Q: The target is MlaD, an outer membrane lipid asymmetry maintenance protein from Pseudomonadota, and the binder is a nanobody.

Target sequence: MLNGYKIKARFDNIGGLKVKAAVTMAGVRIGRVSDITFDTGKYQAVVTMDVDGRYKTLPTDTSATILTAGLLGEQYVGLEPGAEEEYLKEGDTIRLTQSAIVLEKLIGQFVTSFAAGESKSK

Starting design: QVQLVESGGGLVQPGGRLRLSCAASGFAIENAKMQWYRQSPGTERELVAAITSILGIIDYGDSVKGRFTISRDNAKTTVYLEMNSLKPEDTATYYCSARHGDRGYWGRGTQVTVSS

Predicted complex (target, then binder):
């Protein structure tokens, strides 16, 4: 297997994401989380991912979302490619990220939003 | 063939609103991440909004959060961008984009001009 490359993503909240968590595209594991640190300057989690070197054509507008396997399973990073022609390279940071959904917060927001009206498409 | 056609642009006063549409053909939009970008002359293209195929998760560029809303209608194969509280700095050509297969597709764009 070829040398991998590292990419980073910044999140406001990573929930229970752990080092060694899967990094997937289309449900296929293409890498793993190799490091998680906290940036005290920006108050964000910085997630470093090792992507298998076979997968070199991830567009620069790839989005990264922290997902849960099933409802209560382990968390992982889901990548979804965008339309840009340039590809992510070693050391690049993904621009489009979506933090983990905290179930308790979602339930509270649903109750509040339902009382105020219908939610928008998400 | 895959095609994306934007519409709904125009001239509007500051504080106004517009609704952009992106009519897609040649693929099912629920299976692709759909995106709005904008570009002013002499600048790089800037992400405005995206809606993912996975769970329909929505993301916005920092400069438009709280003012713009992306949505889609899978039956009409159309993506929308509702633009509220428009500012002169929102003046740009707005492009719809998506990946289908091994390439990205871009519309020709629709001009939005915010000026008094």
């Amino acid at each position: 297997m070829l040398n991998g490359y590292k990419i980073k993503a910044r999140f406001d909240n990573i929930g229970g994401l752990k080092v060694k968590a899967a990094v997937t595209m289309a449900g296929v594991r293409i890498g793993r989380v190799s490091d998680i640190t906290f940036d005290t300057g920006k108050y964000q989690a910085v997630v470093t991912m090792d992507v298998d070197g076979r997968y070199k054509t991830l567009p620069t507008d790839t989005s990264a979302t922290i997902l849960t396997a099933g409802l209560l399973g382990e968390q992982y990073v889901g990548l979804e490619p965008g339309a840009e022609e340039e590809y992510l390279k070693e050391g690049d940071t993904i621009r489009l990220t979506q933090s983990a959904i905290v179930l308790e917060k979602l339930i509270g927001q649903f109750v509040t939003s339902f009382a105020a009206g219908e939610s928008k498409s998400k | 063939q895959v095609q994306l056609v934007e519409s709904g642009g125009g001239l509007v006063q500051p504080g106004g609103r517009l609704r952009l549409s992106c009519a897609a053909s040649g693929f099912a939009i629920e299976n692709a991440k759909m995106q709005w970008y904008r570009q002013s002359p002499g600048t790089e293209r800037e992400l405005v909004a995206a809606i993912t195929s996975i769970l329909g998760i929505i993301d916005y560029g920092d400069s438009v959060k709280g003012r713009f809303t992306i949505s889609r209608d899978n039956a009409k194969t159309t993506v929308y961008l509702e633009m509220n509280s428009l500012k002169p700095e929102d003046t740009a050509t707005y492009y719809c984009s998506a990946r289908h297969g091994d390439r990205g597709y871009w519309g020709r764009g629709t001009q939005v001009t915010v000026s008094s």

How does this design sit on the target?

A: It lies across several strands and their neighboring loops. With each chain numbered sequentially, not by an antibody scheme, the binder's K33 in CDR1 and S53 in CDR2 hydrogen-bond to target E80, while R99 in CDR3 and framework W106 rest along the target's P81 to E84 loop. Elsewhere in the framework, Y37 hydrogen-bonds to target D61, R45 forms a salt bridge with target E84, and L47 leans on target L96. All structures and binding outcomes here come from computation, not experiment.

Q: Does the first round's binder substitution, R103D, cost us anything in binding to the target?

A: Yes, binding is predicted to drop, so the starting design stays. R103 in CDR3 has no lasting contact with the target, and with aspartate there the binder cannot be placed reliably. The contacts do not explain this, though added negative charge may be unwelcome near such an acidic site.

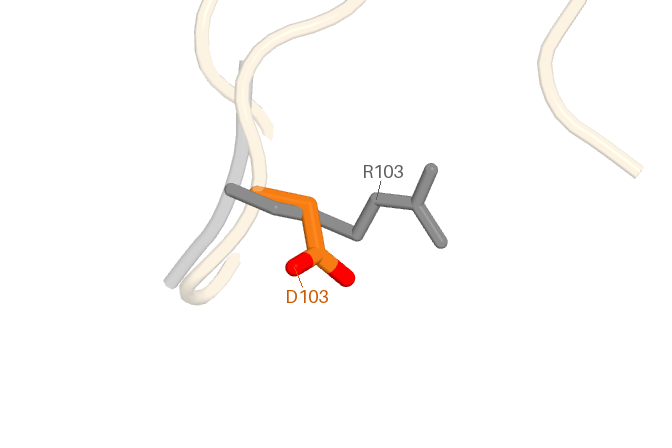
R103D is shown with the old side chain in gray and the new in orange; target residues, blue in close-ups, are too distant to appear here. Each close-up shows one of several predicted models, with close polar atoms joined by dashes; the discussion ignores those that don't recur across predictions.

Q: Is binding diminished in the variant with L55F, S97K and R99Y?

A: Yes, it is predicted to be, and the set is dropped. Beforehand, the binder's L55 grazes target L67, S97 grazes target A83, and R99 hydrogen-bonds to the backbone of target G82 and E84. The variant has no dependable placement, and no single substitution can be blamed.

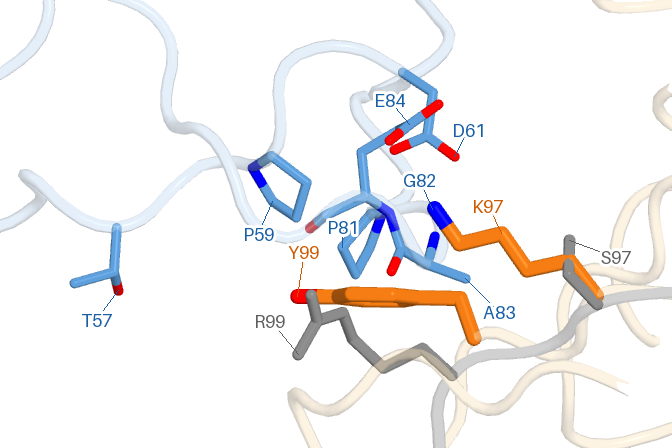
R99Y and S97K are overlaid on the earlier design's pose, near target P59, D61 and P81 to E84.

Q: Rate S53F: helps, hurts, or neutral?

A: Neutral in the predictions, so serine stays. This CDR2 residue gives up its hydrogen bonding to target E80, but the new ring lies against that glutamate, and the binder's K33 and T52 add contacts with it. The new packing may offset the lost polar bonds.

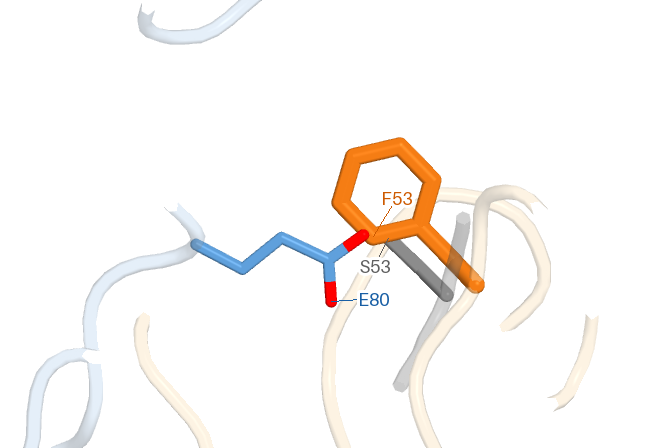
S53F is shown beside target E80.

Q: Assuming a variant with K33L, G56K and I58R were built, would it beat the best design so far?

A: Probably not; it is predicted to fall short and is set aside. Binder K33 bonds to target E80 and the backbone of target D61, while in CDR2, G56 has no regular partner and I58 only brushes target Q98. With all of them replaced, the binder's position becomes uncertain, and their effects cannot be separated.

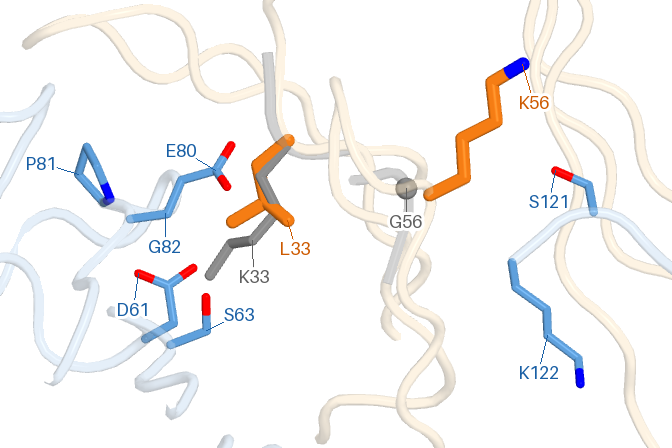
K33L and G56K are overlaid on the earlier design's pose, with target residues including D61, S63, E80 and K122.

Q: Should G56R be avoided?

A: No, it boosts predicted binding, giving a new best design so far. Neither glycine nor arginine holds a steady contact here, but binder Q35 gains a hydrogen bond to target D61, and binder I54 settles against target L67. The benefit may be indirect, perhaps through a change in how CDR2 sits.

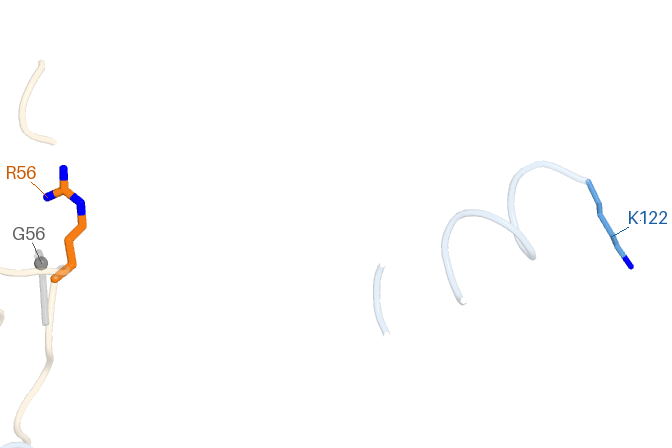
G56R is shown with target K122.

Q: Explain how K33M, R56L and D102G together change binding.

A: They boost modelled binding, and all are carried forward. At binder position 33, lysine's hydrogen bonds to target D61, S63 and E80 give way to methionine lying against target S63. The new L56 meets target Q98, which binder I57 lets go, while position 102 in CDR3 has no stable contact before or after. The binder's T52 also gains packing with target E80, and I58 with target L96. Better packing across the strands is a plausible reason, but the credit belongs to the set.

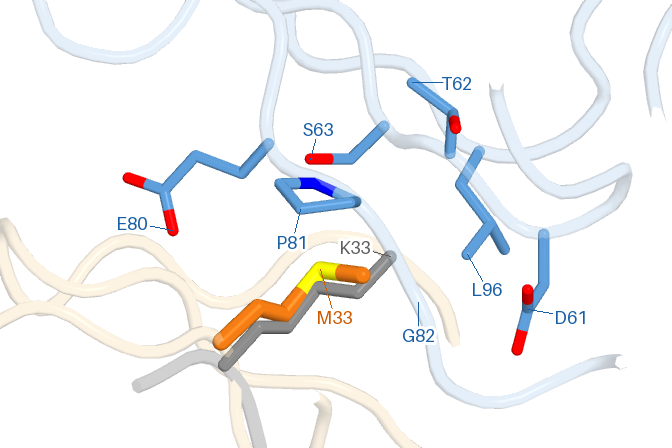
K33M is shown among target D61, S63, E80, L96 and their neighbors.

Q: Does I58G cost us anything in binding?

A: No cost; predicted binding holds, though without a gain isoleucine stays. Its contacts with target S63, L96 and T97 disappear, and glycine only skims target Q98. The rest of CDR2 may compensate: although L56 leaves target Q98, the backbone of I57 bonds to it, and L55 reaches target T65 and L67.

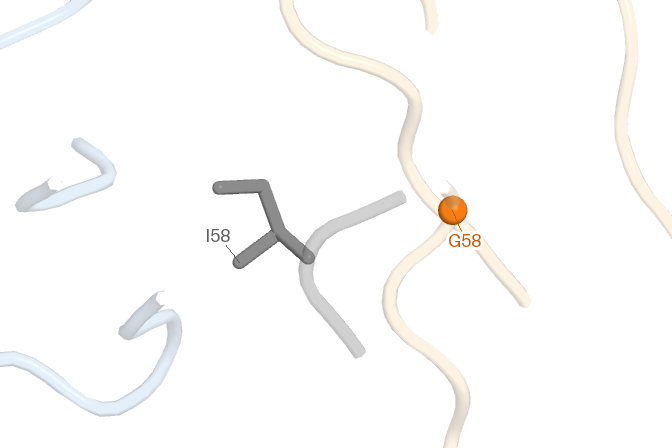
I58G is shown with the old binder laid onto the new pose and no target residue near enough to draw.

Q: Is binding diminished in the L55G variant?

A: No; it is predicted to be enhanced, and this becomes the best design so far. Neither residue engages the target consistently. Elsewhere, binder Y60 gains contact with target R95, while binder Y37 and T52 lose their packing with target E84 and E80, respectively. The contacts give no clear explanation, though glycine may let CDR2 turn more comfortably.

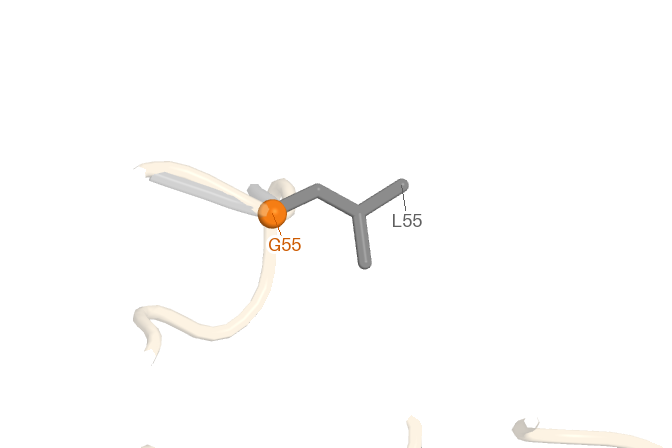
L55G is shown with no target residue in drawing range.

Q: Rate T52Y: helps, hurts, or neutral?

A: It hurts predicted binding badly, so threonine stays. Binder T52 sits lightly against target S63, T65 and E80, whereas tyrosine presses on target S63 and Q98. Some contacts appear elsewhere, but the binder's M33, I58 and Y60 lose their packing with target E80, L96 and R95, respectively. The ring probably needs more room than this spot offers and shifts its neighbors.

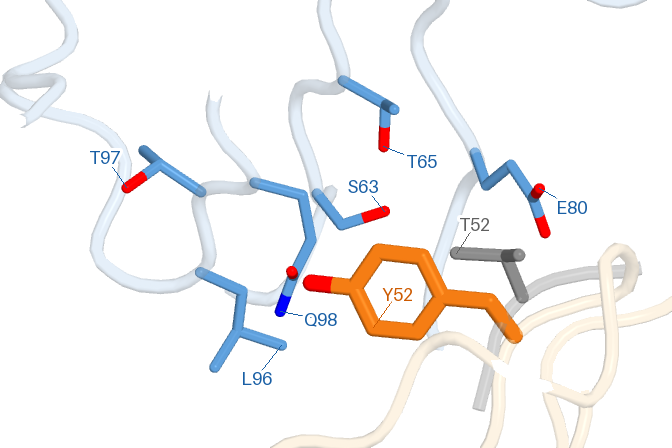
T52Y is shown with target S63, T65, E80 and L96 to Q98.

Q: If the I54L variant were built, would it beat the best design so far?

A: Probably not; they are expected to be even, and I54 is kept. Leucine turns a glancing contact between CDR2 and target L67 into fuller packing, but these similar hydrophobic side chains seem to serve equally well.

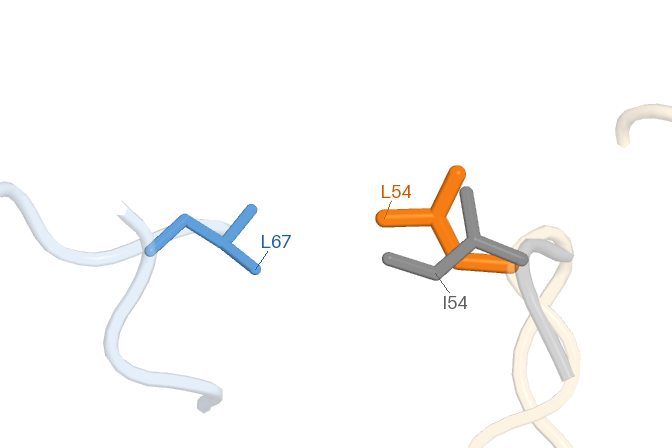
I54L is shown beside target L67.

Q: Should R99Y on its own be avoided?

A: Not necessarily; it is computed to be neutral, and arginine stays. Tyrosine loses the hydrogen bonds to the backbone of target G82 and E84, but still lies on target P59 and P81 and adds packing with G82. Aromatic rings often sit well on proline. This hints that the second round's loss involved L55F or S97K, although the surrounding design has since changed.

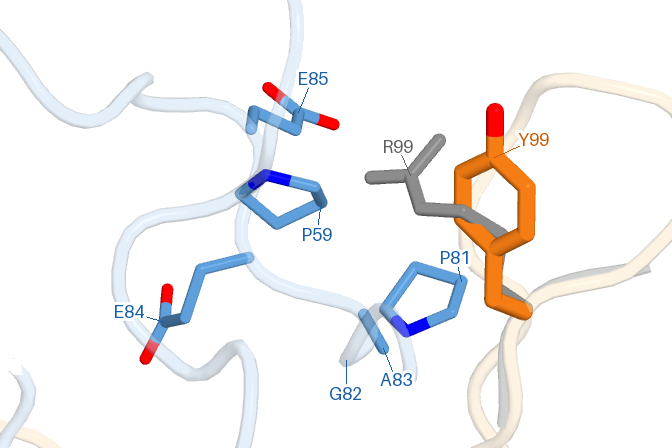
R99Y is shown with target P59 and P81 to E85.

Q: Explain briefly how I58Q changes binding.

A: It erodes predicted binding and is dropped. Isoleucine rests against target L96, while glutamine finds no lasting partner, and new contacts from binder Q35 and Y37 do not make up the difference. Since glycine is tolerated here in an earlier design, lost packing may not be the whole story. A polar side chain beside that leucine may carry its own cost.

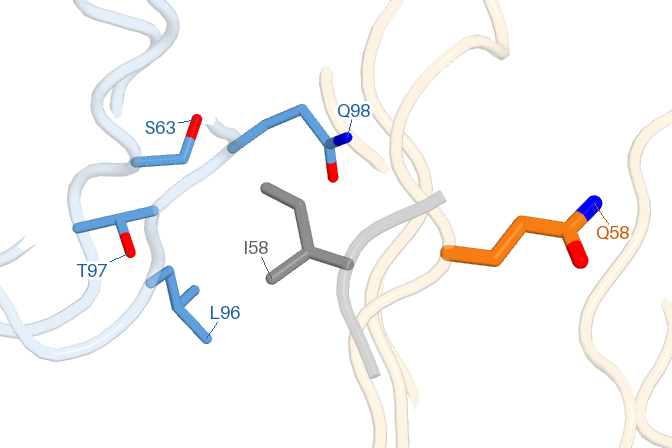
I58Q is shown with target S63, L96, T97 and Q98.

Q: Does A32V cost us anything?

A: No cost; modelled binding holds, and alanine stays. Either residue at this CDR1 position makes only slight contact with target E80. Binder Q35 gains a bond to the backbone of target A83, and binder Y37 meets target E84, with no evident benefit.

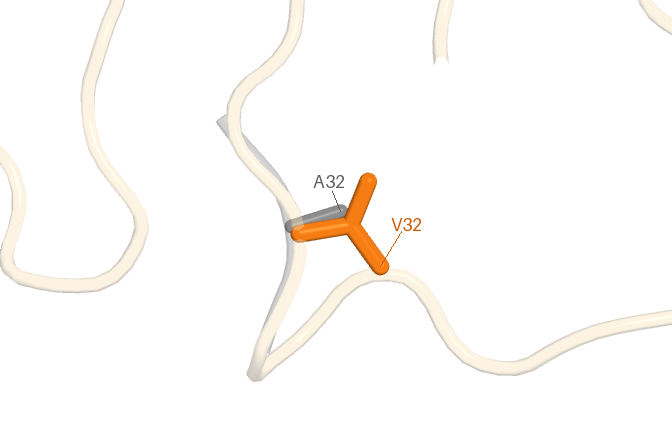
A32V is shown with no target residue close enough to draw.

Q: Is binding diminished in the variant with T52A, S53R and L56S?

A: Yes, sharply in the predictions, and none is kept. Binder A52 retains only a faint touch on target E80. R53 keeps the backbone hydrogen bond to that glutamate but replaces serine's side-chain bond with packing, and S56 merely grazes target Q98, where leucine sits snugly. Several weakened CDR2 contacts may add up, but this round isolates none of them.

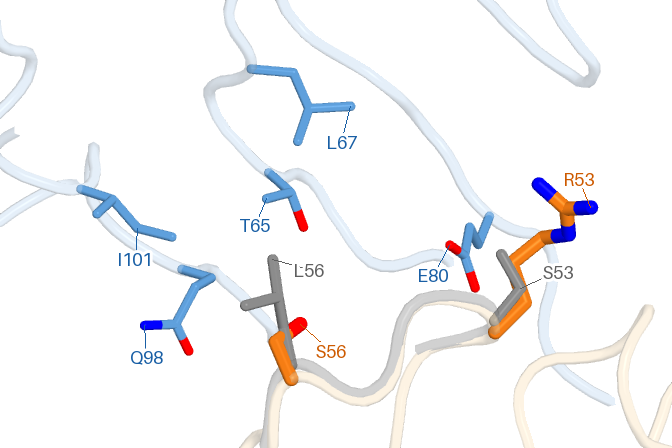
S53R and L56S are shown with target T65, L67, E80, Q98 and I101.

Q: Rate R99G: helps, hurts, or neutral?

A: Neutral by prediction, so R99 remains. Glycine gives up arginine's packing and hydrogen bonds and only skirts target P81 to A83, while binder Y37 picks up target E84. Together with the tyrosine result, this suggests that arginine contributes less than its contacts imply.

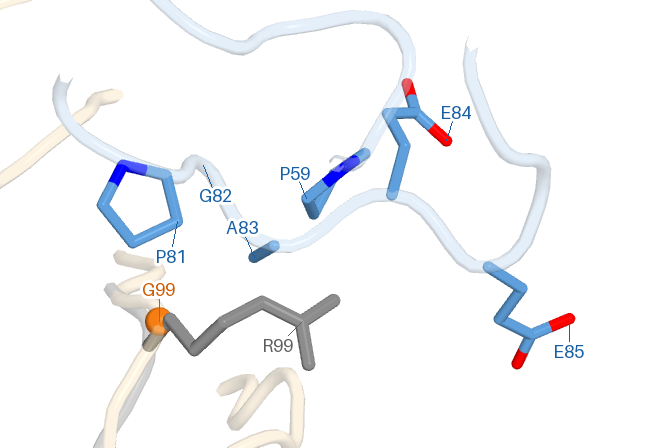
R99G is shown with target P59 and P81 to E85.

Q: Assuming the M33Y variant were built, would it beat the best design so far?

A: Probably not; it is predicted to fall far short, and methionine stays. Tyrosine keeps the contacts with target S63 and E80, adds target P81 and G82, and bonds to the backbone of target D61. Those gains do not explain the loss. A rigid ring may simply fit this spot less well than a slender, flexible chain.

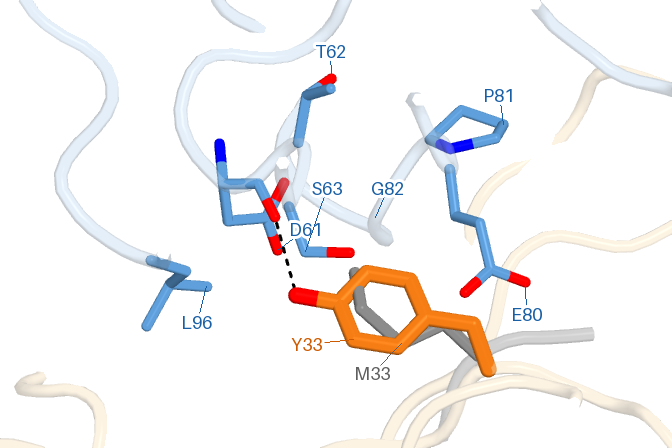
M33Y is shown among target D61 to S63, E80 to G82 and L96.

Q: Should L56G be avoided?

A: Not necessarily; predicted binding is about level, and leucine is retained. Contact with target Q98 fades, while binder M33 gains target L96 and binder Y37 gains target E84. Leucine's packing here appears dispensable.

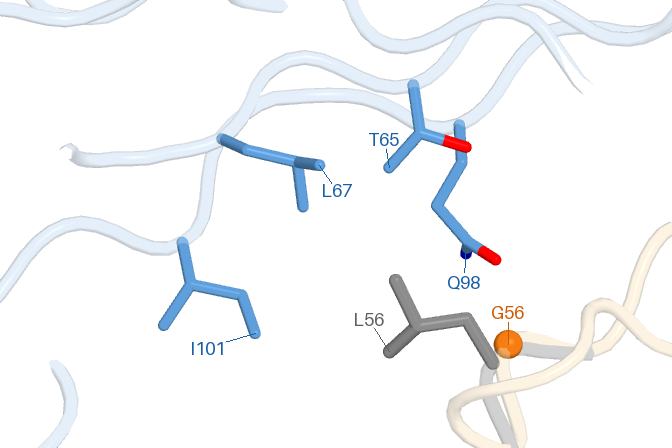
L56G is shown with target T65, L67, Q98 and I101.

Q: Explain how Q35Y changes binding.

A: It severely erodes predicted binding and is dropped. Binder Q35 lies just within reach of target D61, G82, A83 and L96, and with tyrosine no trustworthy arrangement of the complex emerges. A large ring may not fit among those neighbors, though that is only an inference.

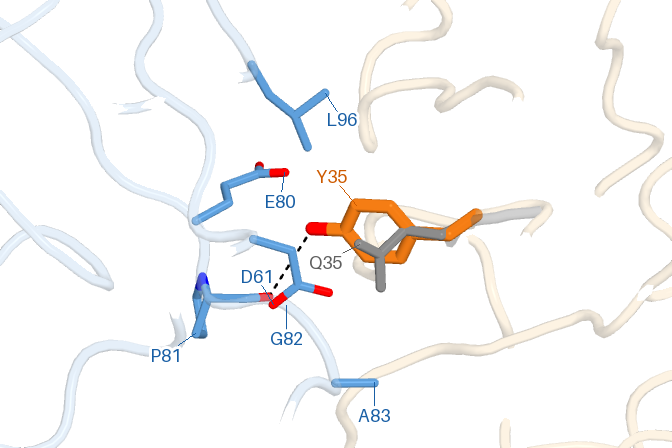
Q35Y is shown with target D61, E80 to A83 and L96.

Q: Which design is best overall?

A: The one from the L55G round, which differs from the start by K33M, L55G, G56L and D102G. It is predicted to bind far better than the starting design, with moderate confidence in the modelled interface.

Final design: QVQLVESGGGLVQPGGRLRLSCAASGFAIENAMMQWYRQSPGTERELVAAITSIGLIIDYGDSVKGRFTISRDNAKTTVYLEMNSLKPEDTATYYCSARHGGRGYWGRGTQVTVSS

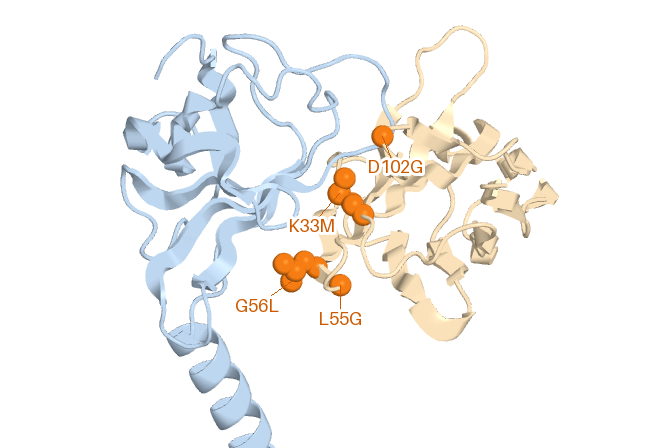
The final complex is shown with the target in pale blue, the binder in pale orange and the side chains that differ from the start as orange spheres.

Q: What does this target want from a binder?

A: The predictions favor polar partners for its acidic residues, alongside hydrophobic packing on its strands. The binder's Y37 bonds to target D61, R45 to target E84, S53 to target E80 and the backbone of G104 to target E85, while W106 lies along target A83 and E84. The binder's L47, I58 and Y60 gather around target L96. Of these positions, only 53 and 58 are varied, so the importance of the others is inferred from contacts alone.

Within the binder, the predictions favor flexible methionine at 33, compact threonine at 52, glycine at 55, and isoleucine over glutamine at 58. Positions 32, 54, 56 and 99 allow some latitude, and 53 accepts phenylalanine. They disfavor R103D, the combination of T52A, S53R and L56S, and especially tyrosine at 33, 35 or 52, where fit seems to matter more than extra contacts.